# Design review: a minibinder against a Methylobacterium DUF6894 family protein

The target is a DUF6894 family protein from an unclassified Methylobacterium, possibly just one domain of it: MIHAFFNIRLDDAYLPERTGQLVRDAGEARAVARTIIRRLVVQHGGEPRLLNAVMAVTDADGASILDLSFFEALYVPVAAPERAGPARPPCR

The starting design is a 72-residue minibinder: MSEEERRRMLRRRALRLIREAERAVDEKAKSRRNRRRILATTRRMRRDARIADTEAFEAMIRLLEMLLAALA

Co-folded model of the target and the binder:
Amino acid sequence: MIHAFFNIRLDDAYLPERTGQLVRDAGEARAVARTIIRRLVVQHGGEPRLLNAVMAVTDADGASILDLSFFEALYVPVAAPERAGPARPPCR
Amino acid sequence: MSEEERRRMLRRRALRLIREAERAVDEKAKSRRNRRRILATTRRMRRDARIADTEAFEAMIRLLEMLLAALA
């Protein structure tokens, strides 16, 4: 288990998450991050400023687990082909 | 207007917006890492444009317009 913190970089501000939550690995951390991002965008009525934000997921020591662009998280691909490149592995 | 004509129109608009977004991100994004991830996403949109239907193009356009507004 990893104690992960889901922090937001928006414009020149850094908005730390104070509580965090336990995740099994980086794959789960990414899935949780996408869920949080999608919820935030809905809650703020699709505020455009959010699209340039990044979620920085860190462990308890502040070490980076992953970064996830809000823009990337919101895009639903038309087809989800198998990739052979160095992109992140398919989660589902 | 026919559905096929509408889809072609939306494709042209989506492709224009993708180019505008790529330029805006290169000029205005503050984080190299965020810029790279946005550009990876726009590359995916270009690939998807080959097979997208009207609903997919409308979703692309909406997301791209929001990004351009965020970067303005």

The site centres on the target's helical residues F71, E72 and L74 and the adjoining loop, which runs through Y75, P77 and V78. On one flank lie G46, P48, R49, L51 and N52, and nearby strands contribute V54, D67 and S69. The binder meets this surface with its second and third helices.

All structures here are generated by a model, and every effect on binding is estimated from those structures, not measured. Edits always refer to the binder. Each variant is built on and compared with the working design, the highest-ranked sequence up to that point.

## The surface around target F71

A56F+L63V is predicted to be strongly deleterious. Binder L63 lies against target L51, F71, L74 and Y75, while binder A56 only grazes target V78. The variant cannot be placed reliably on the target, so its new contacts are unknown. Valine may be too short to fill the hydrophobic space, or phenylalanine too bulky at 56. The starting design remains the working design.

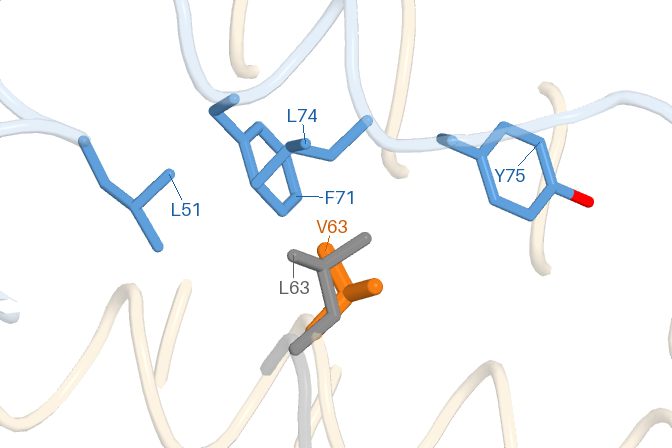
L63V beside target L51, F71, L74 and Y75, with the old side chain in gray, the new one in orange and target residues in blue. In every panel, a dashed line is a polar contact in that particular model; the text follows the consensus of the predictions, so the two can differ.

I38L+A69E ranks higher and becomes the working design. Binder L38 meets target F71 as isoleucine did, and binder E69 takes over alanine's contact with target P48. Elsewhere, binder N34 gains a hydrogen bond to target N52, and binder L63 loses touch with target L51. Leucine generally suits a helix better than isoleucine, and glutamate offers more surface to the proline ring, but neither edit can be credited alone.

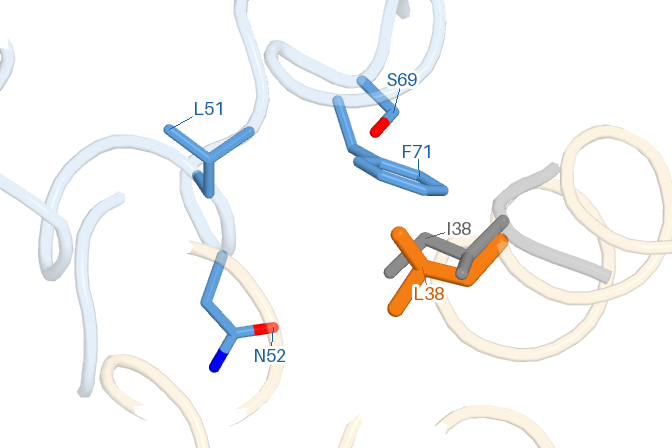
I38L with target L51, N52, S69 and F71.

R44P+L63V+L71M is expected to hurt badly, and the model finds no dependable binding arrangement. Before the edits, binder R44 rests against target Y75 and P77, binder L63 against target F71, L74 and Y75, and binder L71 only brushes target N52. Proline is likely to disrupt helix 2, so this result cannot independently confirm a problem with valine at 63. The edits are dropped.

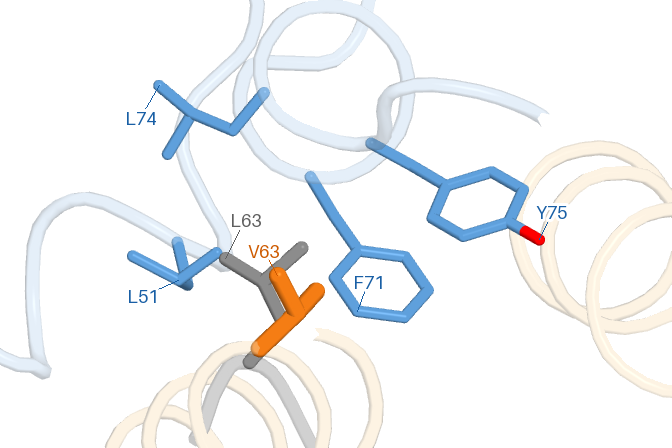
L63V overlaid on the earlier design's pose, with target L51, F71, L74 and Y75.

N34T+L63F also ranks far lower and is set aside. Binder N34 had a hydrogen bond to target N52 and a contact with V54, and binder L63 sat among target F71, L74 and Y75. No trustworthy complex shows what replaces these interactions. A rigid phenyl ring may crowd the target's aromatics, though threonine could also disturb the edge of the site.

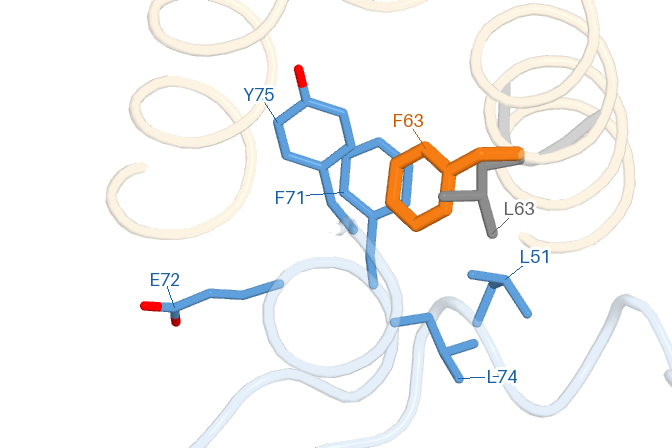
L63F superimposed on the earlier pose, near target L51, F71, E72, L74 and Y75.

T41V+F57L is predicted to be neutral. Binder V41 touches target F71, E72 and Y75 just as threonine does, with a methyl in place of the hydroxyl. Binder position 57 has no lasting target contact in either form. Binder L63 regains target L51, while binder R33 and N34 lose packing against target D67 and V54, respectively. The working design is unchanged.

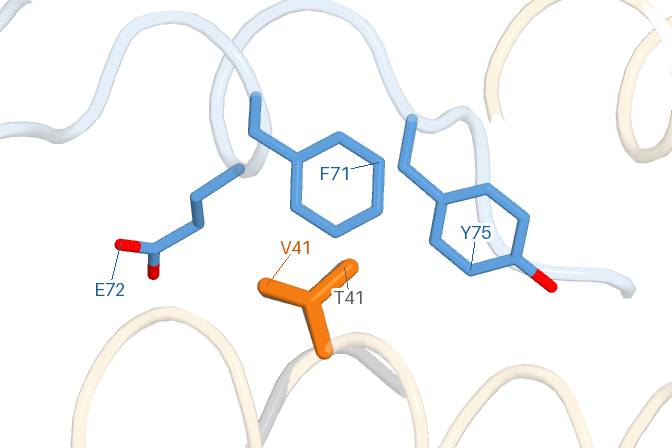
T41V against target F71, E72 and Y75.

R37K+L38T+T41V is expected to help, and all three edits are carried forward. Binder K37 keeps arginine's hydrogen bond to the backbone of target D67 and its salt bridge with target E72. It also packs against that aspartate and no longer puts a positive charge close to target R30. Binder T38 still meets target F71, and binder V41 keeps the same neighbours as threonine.

The backbone of binder A70 gains a hydrogen bond to target N52, although its contact with R49 disappears, as do binder N34's interactions with target N52 and V54. Relief of charge repulsion is a plausible source of the gain, but the lysine is not tested alone.

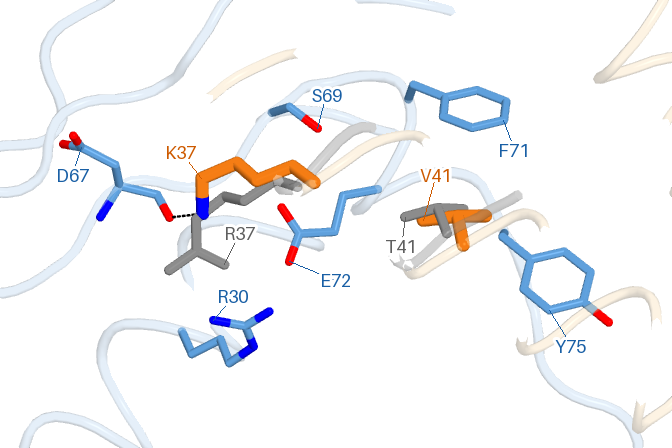
R37K and T41V with target R30, D67, S69, F71, E72 and Y75.

## The Y75 loop and the P48 flank

D48R+M60Q+L63I is predicted to be very harmful and is not kept. In the working design, binder D48 hydrogen-bonds to target Y75 and to the backbone of V78, and lies against that valine. Binder M60 and L63 also touch target Y75. The variant's placement is uncertain, but reversing a charge, adding polarity and changing a side chain's branching all around the same tyrosine could well undo its fit.

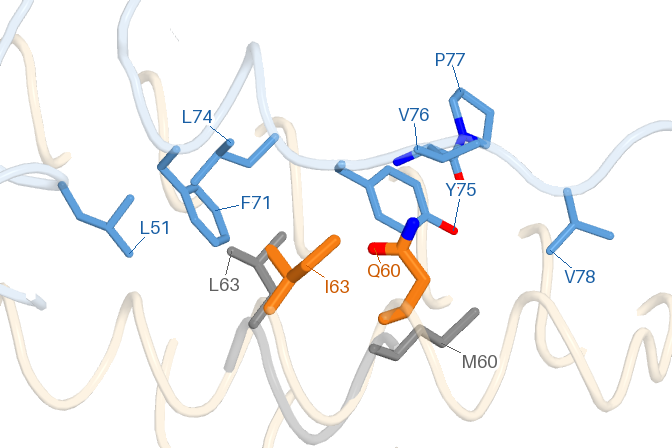
L63I and M60Q laid over the earlier pose, with target L51, F71, L74, Y75 and V78.

D48F+M66R+A70G ranks much lower too, with no credible docked structure, and is discarded. Phenylalanine cannot make binder D48's side-chain hydrogen bonds. Arginine brings a charge to where binder M66 lies along target G46, P48 and L51. Glycine may loosen the helix where binder A70 meets target P48 and N52. Any of these could contribute.

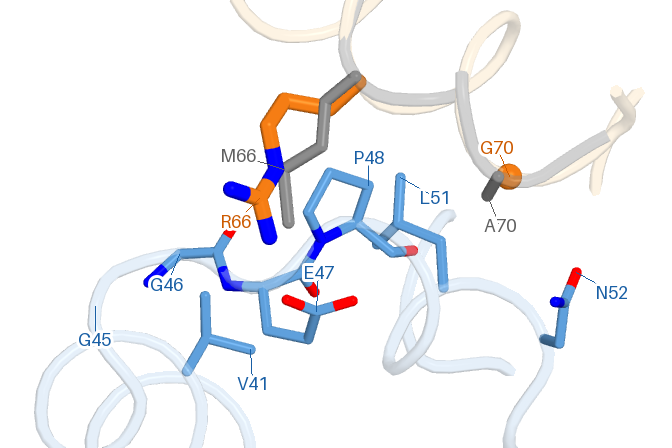
M66R and A70G mapped onto the earlier pose, near target G46, P48, L51 and N52.

R44Q+L67I is predicted to be deleterious, though less severely. Binder position 44 trades a contact with target P77 for one with Y75, and binder I67 keeps leucine's partners, target L51 and F71. Binder K37 adds a contact with target S69. Glutamine's shorter reach or isoleucine's branching near the backbone may fit less well, but the contacts do not settle which. Neither edit is retained.

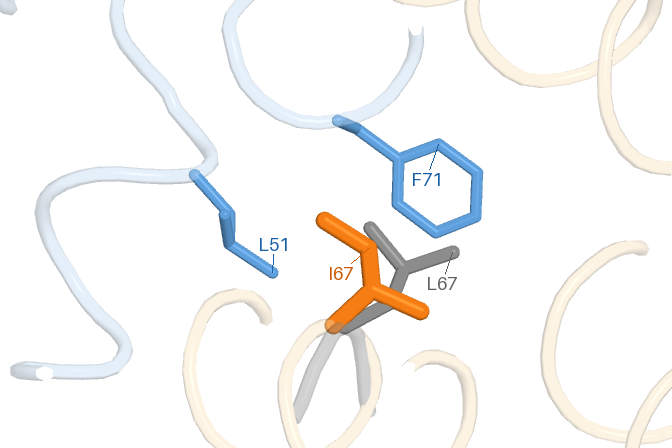
L67I beside target L51 and F71.

T38L+A56V+E69W is expected to hurt considerably and is rejected. The original residues touch target F71, V78 (only lightly) and P48, respectively, and the variant has no reliable modelled fit. Since binder L38 belonged to an earlier working design, suspicion falls more on the added bulk at 56 or 69.

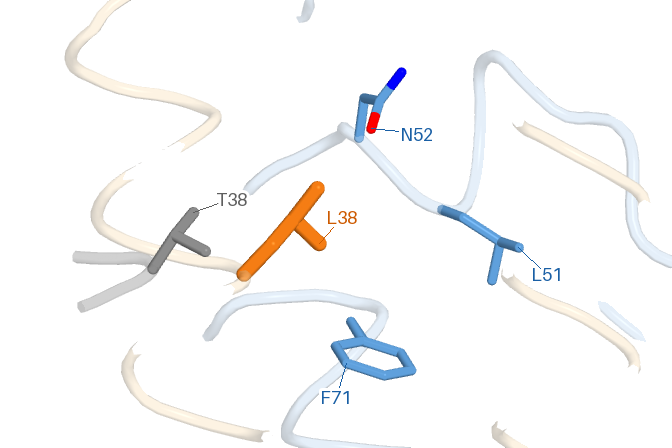
T38L with target L51, N52 and F71.

## Around target N52 and the aromatic patch

N34L+T38M is predicted to be beneficial and gives the next working design. Binder N34 by now only skims target V54, whereas leucine settles against target N52. Binder M38 keeps the contact with target F71, and binder M66 adds one with target L74. These larger nonpolar side chains may cover the surface more fully, although their shares cannot be separated. The gain comes even as binder K37 loses its salt bridge with target E72.

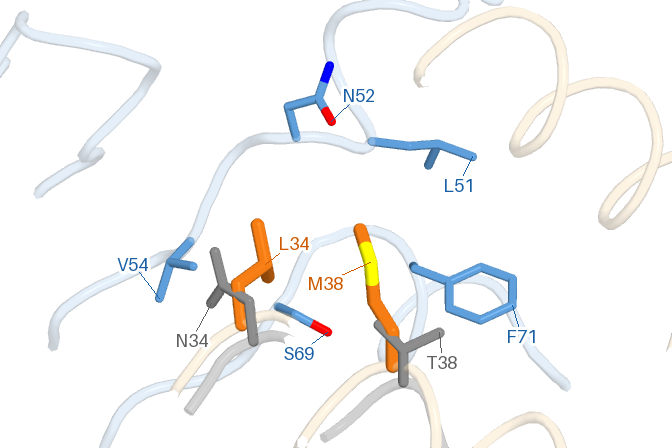
N34L and T38M with target L51, N52, V54, S69 and F71.

V41M+D48M+M66S ranks far lower and goes no further. The edits alter binder V41's fit against target F71, E72 and Y75, remove the carboxylate that binder D48 offers the Y75 loop, and shorten binder M66, which spans target G46, P48, L51 and L74. The model cannot position the variant with confidence, so the cause could lie in any of these regions.

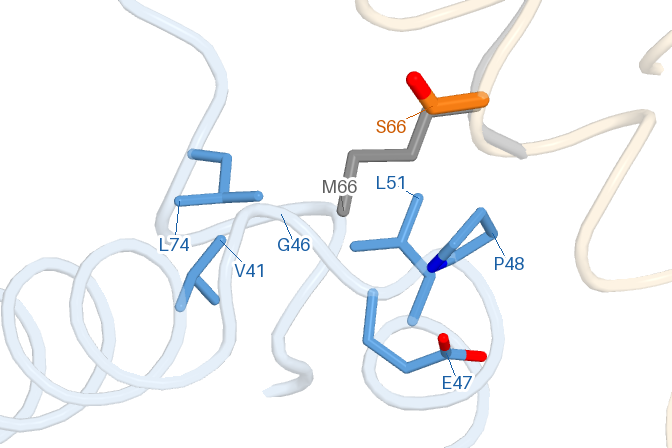
M66S overlaid on the earlier pose, with target G46, P48, L51 and L74.

V41R+A56I+E69I is predicted to be highly deleterious and is also dropped. Arginine might seem a partner for target E72, but binder V41 also sits against target F71 and Y75, where a long charged chain may be hard to accommodate. The isoleucines change the binder's light touch on target V78 and its contact with target P48. With no convincing complex, the responsible edit is unknown.

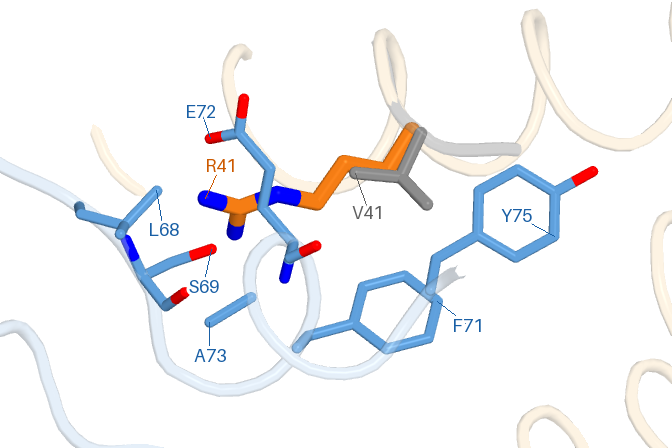
V41R superimposed on the earlier pose, near target S69, F71, E72 and Y75.

## Along binder helix 3

L64R+L71G is expected to hurt greatly, leaving the working design as it is. Binder L64 and L71 have only glancing contact with target F71 and N52, respectively, yet the variant's binding geometry becomes uncertain. Such marginal contacts explain little. The leucines may instead support the binder's own fold.

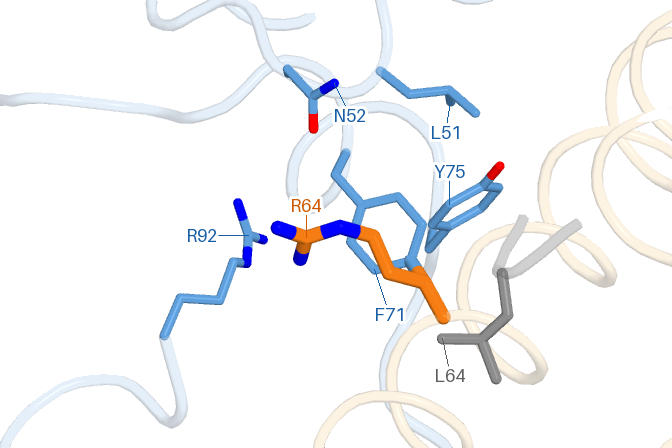
L64R with target L51, N52, F71 and Y75.

L34N+L67W ranks much lower and is not adopted. Binder position 34 gives up target N52 and only brushes S69 and F71. Binder W67 still reaches target L51 and F71, but binder T42 and M45 both lose that phenylalanine, suggesting that the large ring pushes helix 2 away. Binder K37 shifts its packing from target D67 to E72 and recovers the salt bridge, which does not compensate. Restoring asparagine may account for part of the loss.

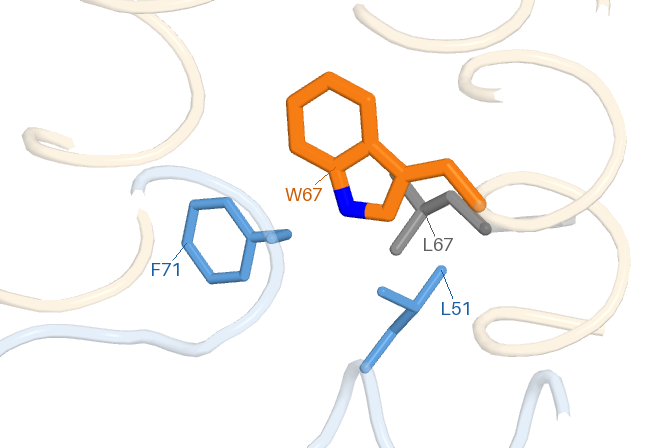
L67W against target L51 and F71.

L64F+E69A is predicted to be very harmful, so neither edit stays. Binder position 64 loses its faint contact with target F71, while binder A69 still touches target P48. The contacts do not explain so large a drop. Phenylalanine may disturb the binder's internal packing, or glutamate may contribute more than its contact suggests.

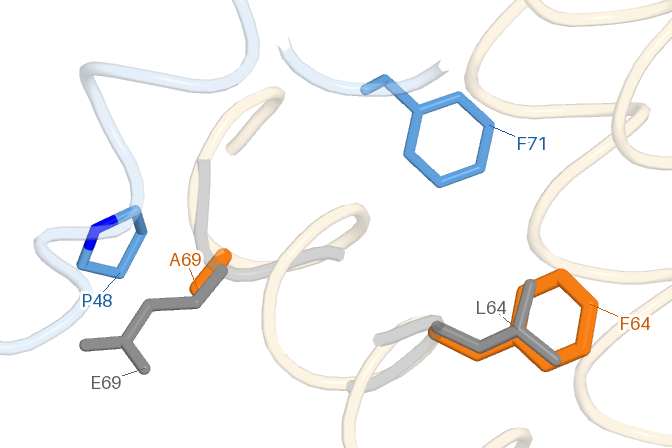
E69A and L64F with target P48 and F71.

E55W+A70H is expected to hurt substantially and is set aside. Binder position 55 makes no consistent target contact before or after. Binder H70 touches target P48, R49 and N52, but alanine's backbone hydrogen bond to N52 is gone. Binder T42 and M45 also lose target F71, and binder M66 loses target G46. The larger side chain at 70 may prop the interface open.

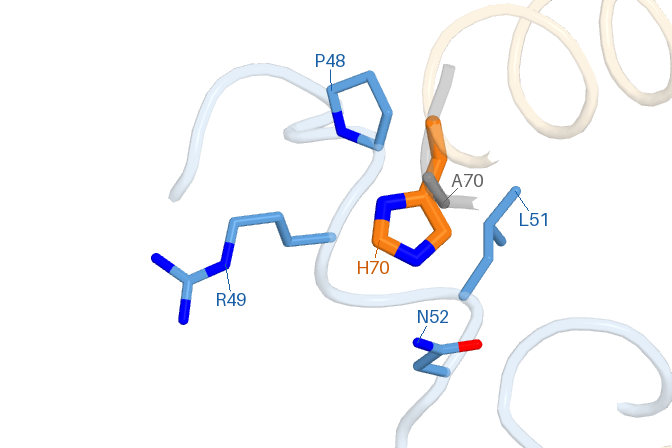
A70H among target P48, R49, L51 and N52.

V41M+M66L ranks far lower and is not carried forward. Binder M41 retains valine's partners, target F71, E72 and Y75, but the neighbouring binder T42 loses F71. Binder L66 keeps target P48 and L51 while losing G46 and L74. Leucine may lack the reach needed at 66, and methionine may crowd position 41.

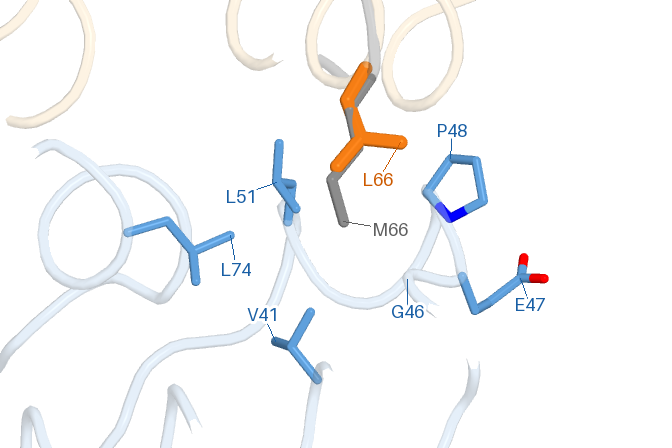
M66L with target G46, P48, L51 and L74.

## The complete interface

The best design overall is the one produced by N34L+T38M. Relative to the start it carries N34L+R37K+I38M+T41V+A69E, ranks far higher and has a confidently predicted interface.

Its sequence is: MSEEERRRMLRRRALRLIREAERAVDEKAKSRRLRRKMLAVTRRMRRDARIADTEAFEAMIRLLEMLLEALA

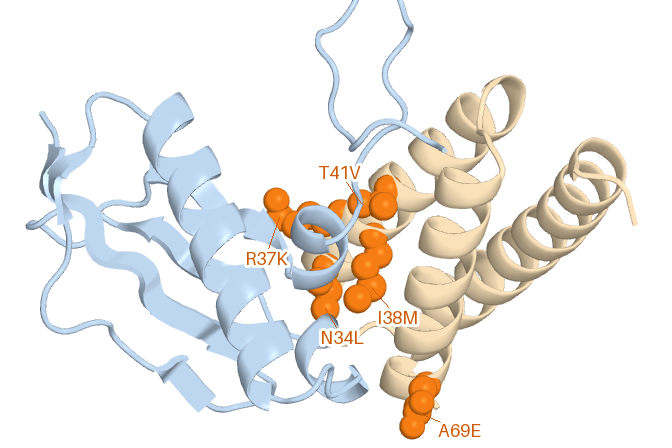
The whole final complex, with the target in pale blue, the binder in pale orange and side chains that differ from the start as orange spheres.

The predictions favor a closely fitted, mostly nonpolar face over target F71 and Y75, supplied by binder M38, V41, T42, M45, M60, L63 and L67. Position 38 accepts several side chains, whereas 41 appears to want a compact one. Every variant replacing leucine at 63 or 67 ranks lower, although each also carries other edits.

On the target's P48 flank, the predictions favor a long, flexible methionine at binder 66, glutamate at 69 and a small alanine at 70, with leucine at 34 beside target N52. Around the rim, they favor binder D48 hydrogen-bonding to target Y75 and the V78 backbone, binder R44 reaching target P77, and binder R33 and K37 engaging target D67. Lysine at 37 avoids the close approach to target R30, and its salt bridge with target E72 appears dispensable.

The predictions argue against proline or glycine in the binding helices, new charges in the nonpolar contacts, and extra bulk at binder 56, 63, 67 or 70. They also favor keeping the binder's leucines at 64 and 71 despite their slight target contact. Because every variant combines edits, these preferences are inferences about individual positions.